Mutating a minibinder against a Paenibacillus DinB family protein

The target was a DinB family protein from Paenibacillus, possibly a single domain of it: MTLNAAARLESLLALVPVATADLSAEAMIIPPHPGKWSRLQILGHLCDSALHNLTRFVHAQHMPEPWQLQPYNQDEWVAAQRYADAPIDEIVALWVSLNRSIVRVIAHLREETAARNVLLPSGETQTLAWLIDDYVAHMNHHLRQILPGEETIAE

The starting binder was this 87-residue minibinder: SNLSGLTPAQRARQAAGLKKAIRSLVADMRGKGITKKADKALRKAEGTDSLKELMRINMKALNSIDEYDAEQAGVDLDDDDYFTVNQ

Co-folded model of the target and the binder:
């Protein structure tokens, strides 16, 4: 559950800086198609996701249940953050710092705290544990899009 | 590649970090019953200090865990709408 999510995040914290450094600057900055995010913008979106979810993970621990989750506009955030113009190393460092904070928040959650209820924008109720797992799954989905595939890593 | 700029000390630190990450993934895989792939990942990681090989092992382990978790939850990893919150 949350212990597994923390271990997954720690593994990604070791992997992502090395894997992004293996990519060329052009591969990071140039969008694959008109109207699509570059790898750098996707990494920036993961920083935005970390900022919002860090807040959610803290609130869900103490706010009255079910705590109502607030959505955000990912396109407006990526644009406003100007990730397309940001130094790659700065965005990697930001992603690392935010996710280290998330690991600290989630790694030792008590079972009863992780079971606290969150109200999703859909009207569905889920637990904090579910929300943490959803955060990691969303991150894995995007990282599959931007990191080298296992077959594309040079031998 | 940008990895070519690492000093031997930096490369050793990164390799150690990736090995530690692989051991954590192996523990998770074993808890899920993915023991054959976990044992293979650990053996391969212990046999190399290559950053690219360690990255490959790490990514393969993560994909195995991701596929297992998705199957348990009944979700399609390729479905962009599978997430219920604005991420």
């Amino acid at each position: 559950m949350t212990l597994n999510a923390a271990a997954r995040l720690e593994s990604l914290l070791a992997l992502v800086p090395v894997a992004t450094a293996d990519l060329s600057a052009e591969a990071m900055i140039i969008p694959p198609h008109p109207g699509k995010w570059s790898r750098l913008q996707i990494l920036g979106h993961l920083c935005d996701s970390a900022l919002h979810n860090l807040t959610r993970f803290v609130h869900a621990q103490h706010m009255p249940e079910p705590w109502q989750l607030q959505p955000y506009n990912q396109d407006e955030w990526v644009a406003a953050q100007r990730y397309a113009d940001a130094p790659i190393d700065e965005i990697v460092a930001l992603w690392v710092s935010l996710n280290r904070s998330i690991v600290r928040v989630i790694a030792h959650l008590r079972e009863e705290t992780a079971a606290r209820n969150v109200l999703l924008p859909s009207g569905e109720t889920q637990t904090l544990a579910w929300l943490i797992d959803d955060y990691v799954a969303h991150m894995n989905h995007h990282l599959r899009q931007i990191l080298p595939g296992e077959e594309t890593i040079a031998e | 590649s940008n990895l070519s700029g690492l000093t031997p000390a930096q490369r050793a630190r990164q390799a150690a970090g990736l090995k530690k990450a692989i051991r954590s993934l192996v523990a998770d895989m074993r808890g899920k019953g993915i023991t054959k792939k976990a044992d293979k990942a650990l053996r391969k990681a212990e046999g190399t200090d290559s950053l690219k090989e360690l990255m490959r092992i790490n990514m393969k382990a993560l994909n195995s865990i991701d596929e297992y978790d998705a199957e348990q939850a009944g979700v399609d990893l390729d479905d962009d709408d599978y997430f219920t919150v604005n991420q």

All structures and changes in binding were computed, and none was confirmed by measurement.

Relative to the starting binder, which served as the template, I65→Y with Q87→S seemed in the model to disfavor complex formation. In the binder's third helix, Y65 still touched target R8 and added a hydrogen bond to N4. At the C-terminus, serine reached target Q74 but gave up glutamine's hydrogen bonds to N53 and D134 and its contact with H138, perhaps being too short to span the site.

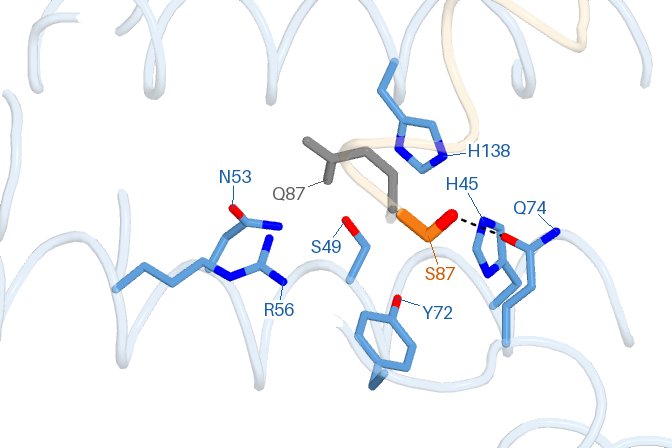
Q87→S near target N53, Q74 and H138, with the old side chain gray, the new one orange and target residues blue. Dashes in these pictures mark polar contacts in a single prediction; the description keeps to bonds found in a majority of the models.

With L62→A and F83→H, the binder was predicted to bind about as before. A62 only grazed target R8, where leucine had rested against R8 and L12. In the fourth helix, H83 lost phenylalanine's contacts with target A137, H138 and H141. These losses do not explain the neutral result.

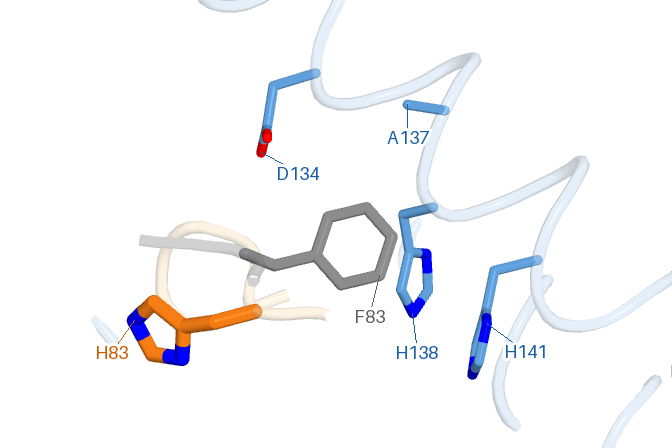
F83→H near target A137, H138 and H141.

The variant carrying D66→A and Q87→F was computed to bind about as strongly as the template. Alanine removed a salt bridge from the third helix to target R144. F87 exchanged side-chain hydrogen bonds for packing against target L131, D134, Y135 and H138, which may have offset the polar losses.

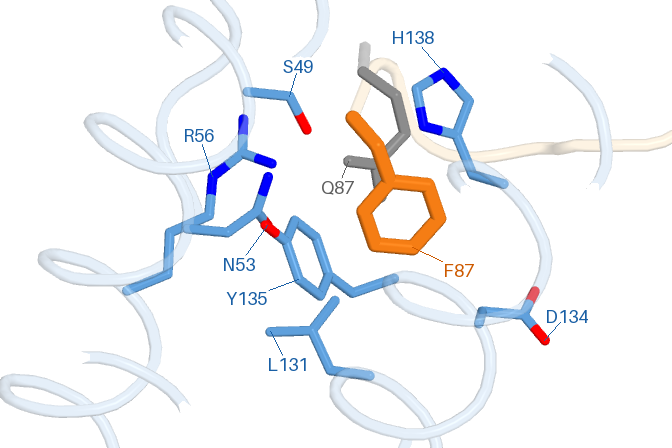
Q87→F near target L131, D134, Y135 and H138.

The predicted effect of D28→S and M59→W on binding was roughly neutral. S28, in the first helix, formed a hydrogen bond to target N4. In the third, W59 kept methionine's contacts with target L15 and L147 and extended to L12, L143, R144 and G149. This largely nonpolar patch apparently had room for a big ring, though the pair brought no gain.

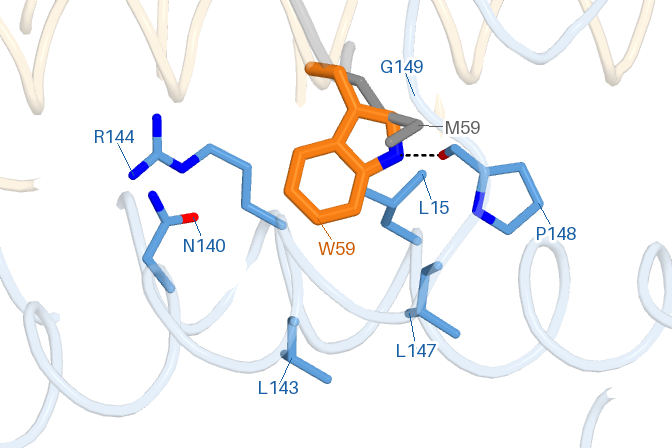
M59→W near target L15, L143, R144 and L147.

Modeling suggested that, upon N2→T and V85→T, the binder retained its affinity. T2, in the N-terminal loop, preserved a backbone hydrogen bond to target A21, which needs no particular side chain. In the fourth helix, valine had lain against target L69, L120 and W130, whereas T85 hydrogen-bonded to N53 and D134, seemingly an even trade.

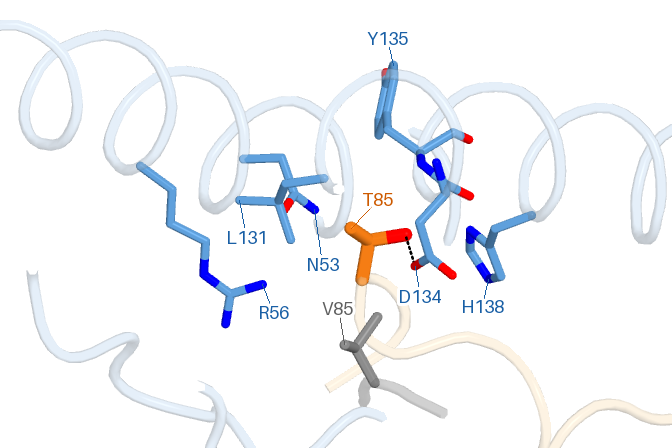
V85→T near target N53 and D134, with the old binder laid onto the new pose.

Relative to the template, N58→H with Q87→F appeared in the model to favor complex formation. In the third helix, H58 kept asparagine's contact with target L15, while also lying against S11 and hydrogen-bonding to its backbone. A flat, polar ring can do both jobs. F87 held only a backbone hydrogen bond to target Y72, making histidine the more plausible contributor, although it was not tested alone. Elsewhere, binder D28 formed a salt bridge with target R8. This design became the template.

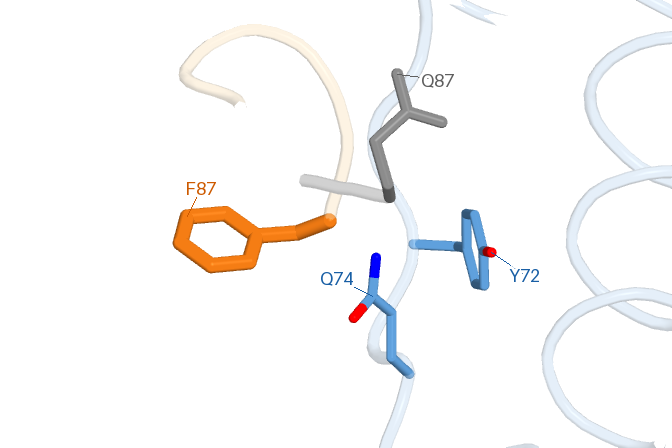
Q87→F near target Y72 and Q74, with the old binder laid onto the new pose.

With D28→N and F87→N, the binder was expected to bind much as before. Neutralizing D28 removed its salt bridge to target R8, but binder K32 also ceased to sit near that like charge. N87 added hydrogen bonds to target N53 and Q74, so gains and losses may have balanced.

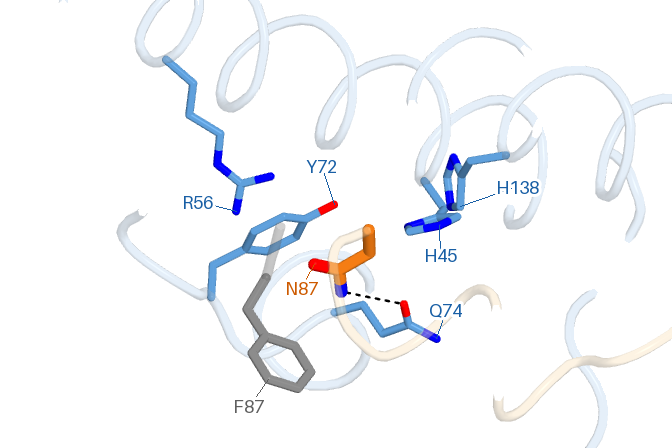
F87→N near target Y72 and Q74, with the old binder laid onto the new pose.

The L3→F and M55→Q variant was predicted to bind less strongly than the template. In the N-terminal loop, F3 kept leucine's contacts with target V18 and D22 but lost A21. Q55, in the third helix, placed a polar amide against target L15, V18 and A19, a nonpolar surface probably better suited to methionine.

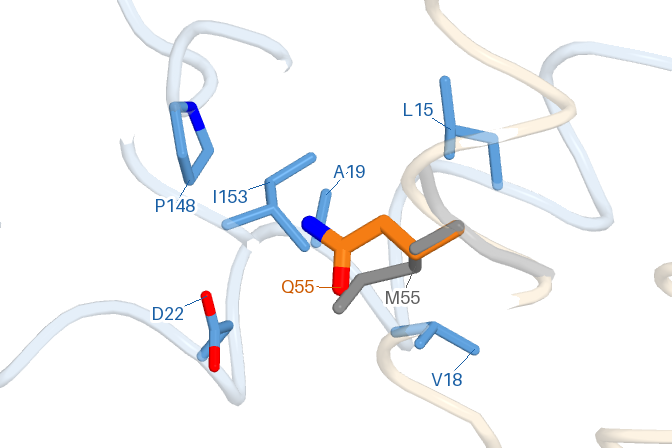
M55→Q near target L15, V18 and A19.

The computed effect of M55→T and D66→A was about neutral. T55 retained target L15 and A19 but no longer reached V18 or D22, and A66 lost the salt bridge that aspartate made with R8 in this template. Neither original side chain appeared essential.

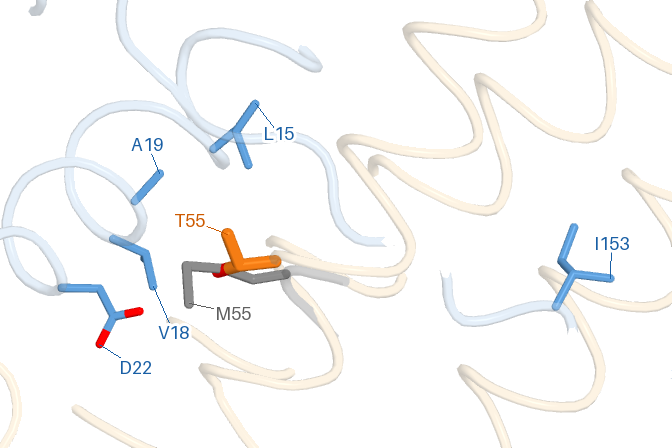
M55→T near target L15, V18 and A19.

Modeling suggested that, upon L18→G and E53→K, the binder lost much of its affinity. Glycine erased the first helix's leucine contacts with target A14 and V18, and the binder shifted its pose. Binder position 53, in the third helix, made no lasting contact with either charge. The likelier cause was glycine, which both leaves a gap and tends to destabilize helices.

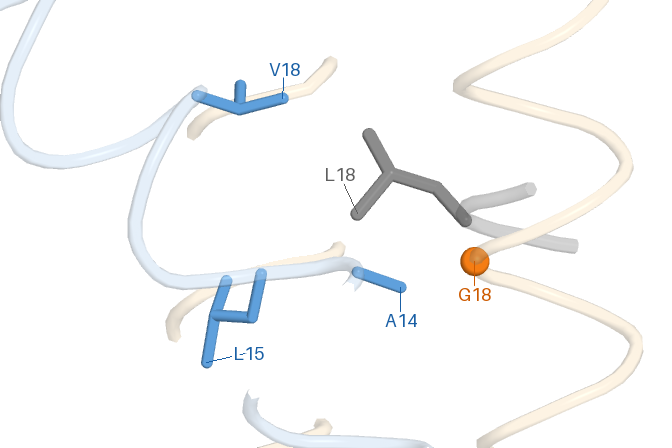
L18→G near target A14, L15 and V18.

Relative to the template, H58→N with M59→T was predicted to disfavor complex formation. N58 still hydrogen-bonded to target S11 but no longer packed against it. T59 merely brushed the target where methionine had covered L15, L147, P148 and G149. Shortening both neighbors probably loosened the third helix's fit around L15.

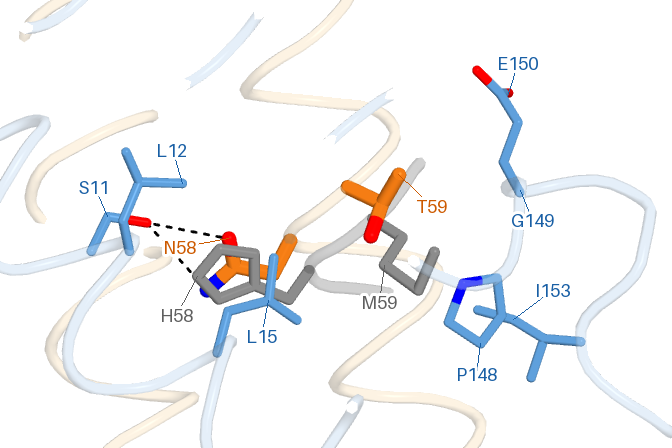
M59→T and H58→N near target S11, L15 and P148.

With A21→M and R56→W, the binder might well bind less avidly, according to the model. M21, in the first helix, spread from target S11 to E10 and A14, while W56, in the third, settled against target P148, G149, E150 and I153. However, binder L25 lost target S11 and binder D28 lost its salt bridge to R8, hinting that the added bulk disturbed the first helix.

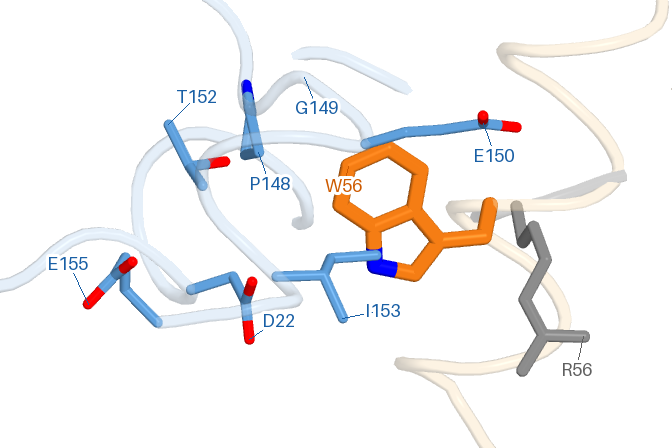
R56→W near target P148, G149, E150 and I153.

The L18→M and L51→F variant was computed to bind far less strongly than the template. M18 touched target L15 instead of A14 and V18. F51, in the third helix, moved onto target V18 and D22, while binder M55 lost V18 and binder K52 lost its salt bridge to D22. The ring may have crowded out its neighbors, though either mutation could have been responsible.

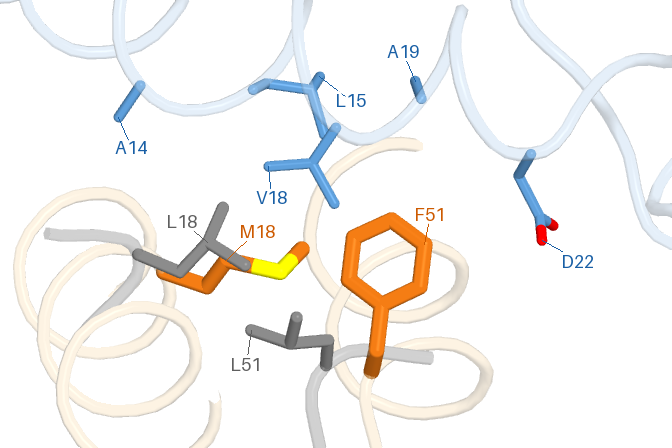
L18→M and L51→F near target A14, L15, V18 and D22.

The predicted effect of A21→M and R56→H was strongly detrimental. M21 added a contact with target A14, and H56 rested on I153, which arginine had only skimmed. Meanwhile binder L18 lost target V18, and the salt bridge from binder K52 to target D22 disappeared. This second setback with M21 suggested limited room there, although binder position 56 had changed both times.

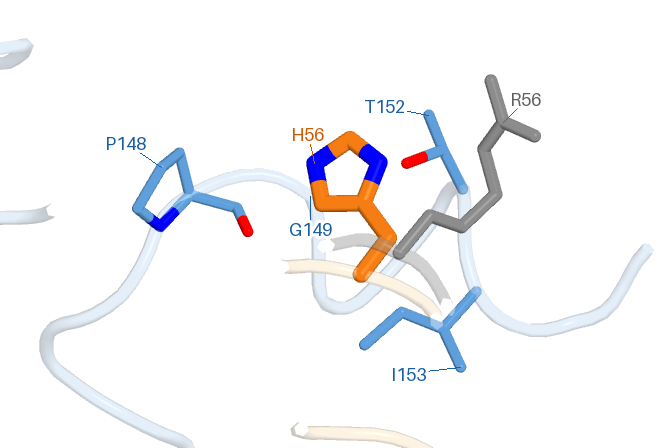
R56→H near target P148 and I153, with the old binder laid onto the new pose.

Modeling suggested that, upon I65→Y and D79→M, the binder suffered a large loss of affinity. Y65 touched target R8 as isoleucine had, while M79, in the loop before the fourth helix, lost a marginal contact with H141. As in the earlier Y65 design, binder L25 left target S11, so tyrosine may have been awkward between the binder's helices and R8.

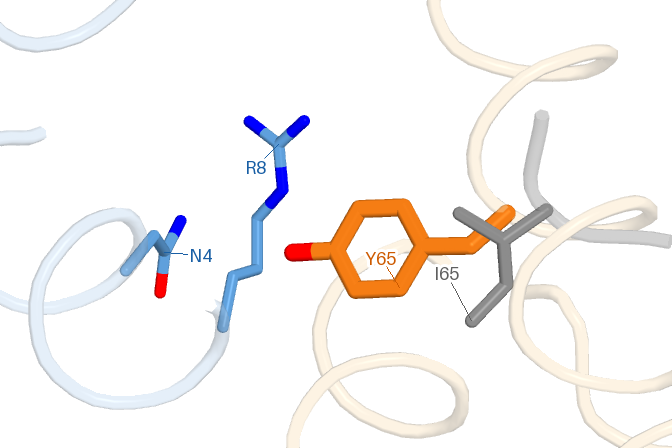
I65→Y near target N4 and R8.

Relative to the template, K20→R with E53→F seemed in the model to leave complex formation largely unaffected. Neither position, in the first and third helices respectively, made lasting contact with the target before or after, which probably explained the tolerance.

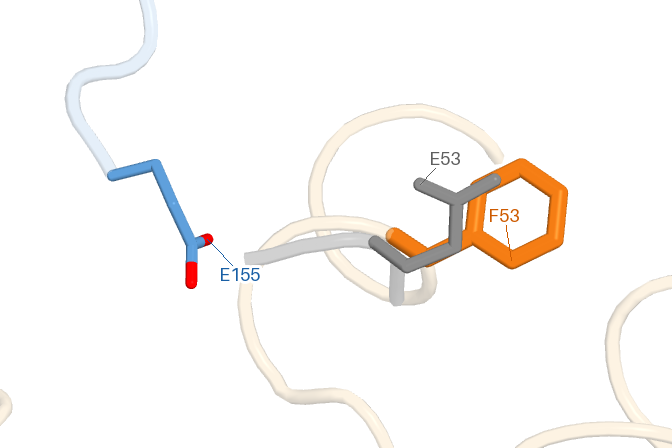
E53→F near target E155.

With A21→Y and F87→L, the binder was predicted to bind far less avidly. L87 kept the backbone hydrogen bond to target Y72 and added one to target R56. Y21 reached target E10 and A14, but binder L25 and D28 lost their hold on S11 and R8, respectively. Again, a large side chain at binder position 21 may have prevented the first helix from lying close.

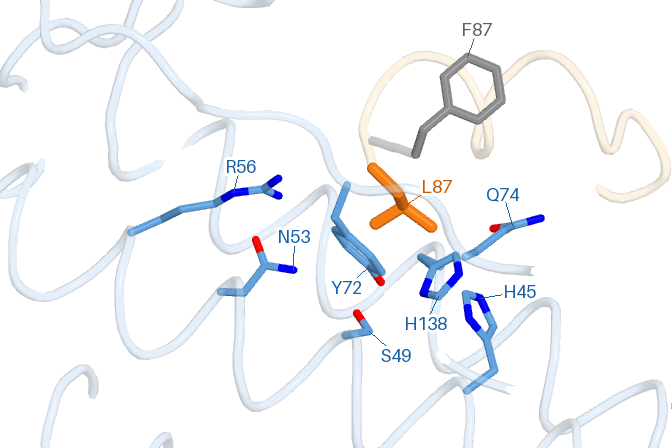
F87→L near target R56 and Y72.

The L62→F and A73→R variant was computed to bind more strongly than the template. Both sites lay in the third helix. F62 packed against target R8, L12 and N140, which leucine had only grazed in this template, and an aromatic ring suits both leucine and arginine neighbors. R73 formed a salt bridge with target D134, which alanine could not do. Either or both may have supplied the gain, and both mutations were kept.

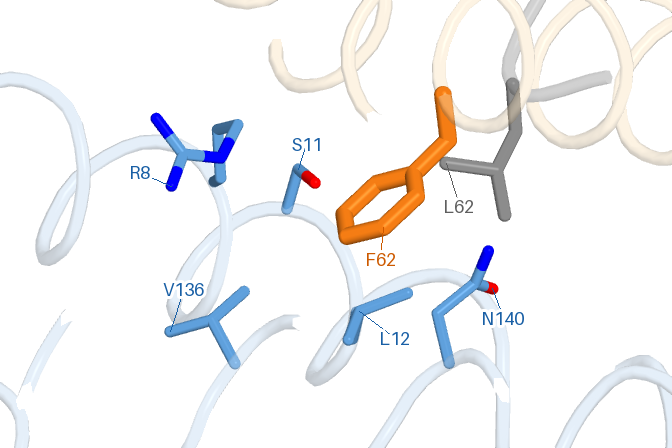
L62→F near target R8, L12 and N140.

That design was the best overall. It carried N58→H, L62→F, A73→R and Q87→F, had a confidently modeled interface, and was predicted to bind far better than the starting binder: SNLSGLTPAQRARQAAGLKKAIRSLVADMRGKGITKKADKALRKAEGTDSLKELMRIHMKAFNSIDEYDAEQRGVDLDDDDYFTVNF

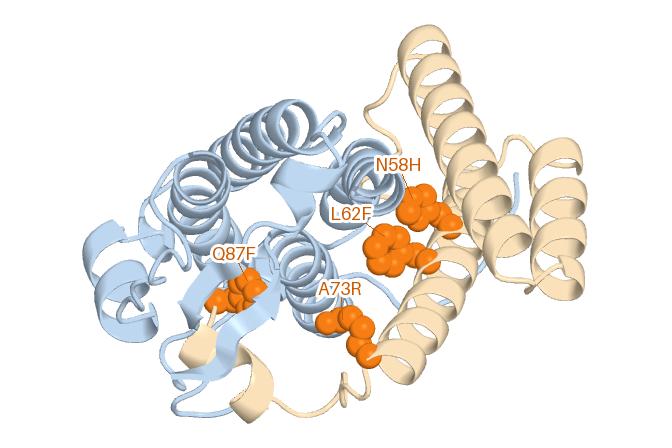
The final complex, with the target pale blue, the binder pale orange and side chains that differ from the start as orange spheres.

The predictions favored close, mostly nonpolar coverage of the target helix bearing S11, L12, A14, L15 and V18. On the binder, this meant leucine at 18, a small residue at 21, histidine at 58, a long hydrophobic side chain at 59 and phenylalanine at 62. Methionine or threonine served at 55. Around this center, the best design paired binder D28 and D69 with target R8, K52 with D22, R73 with D134, and D78 with R144, although designs lacking the D28 bridge could fare as well as their template. Binder F83 and F87 covered the region around target H138, but both positions tolerated some polar replacements.

The predictions argued against replacing binder L18, adding bulk at 21 or 51, or introducing glutamine at 55, threonine at 59 or tyrosine at 65. Because mutations always came in pairs, these assignments remained inferences. Extra contacts alone were a poor guide, and the models generally favored filling gaps while leaving the first helix seated against the target.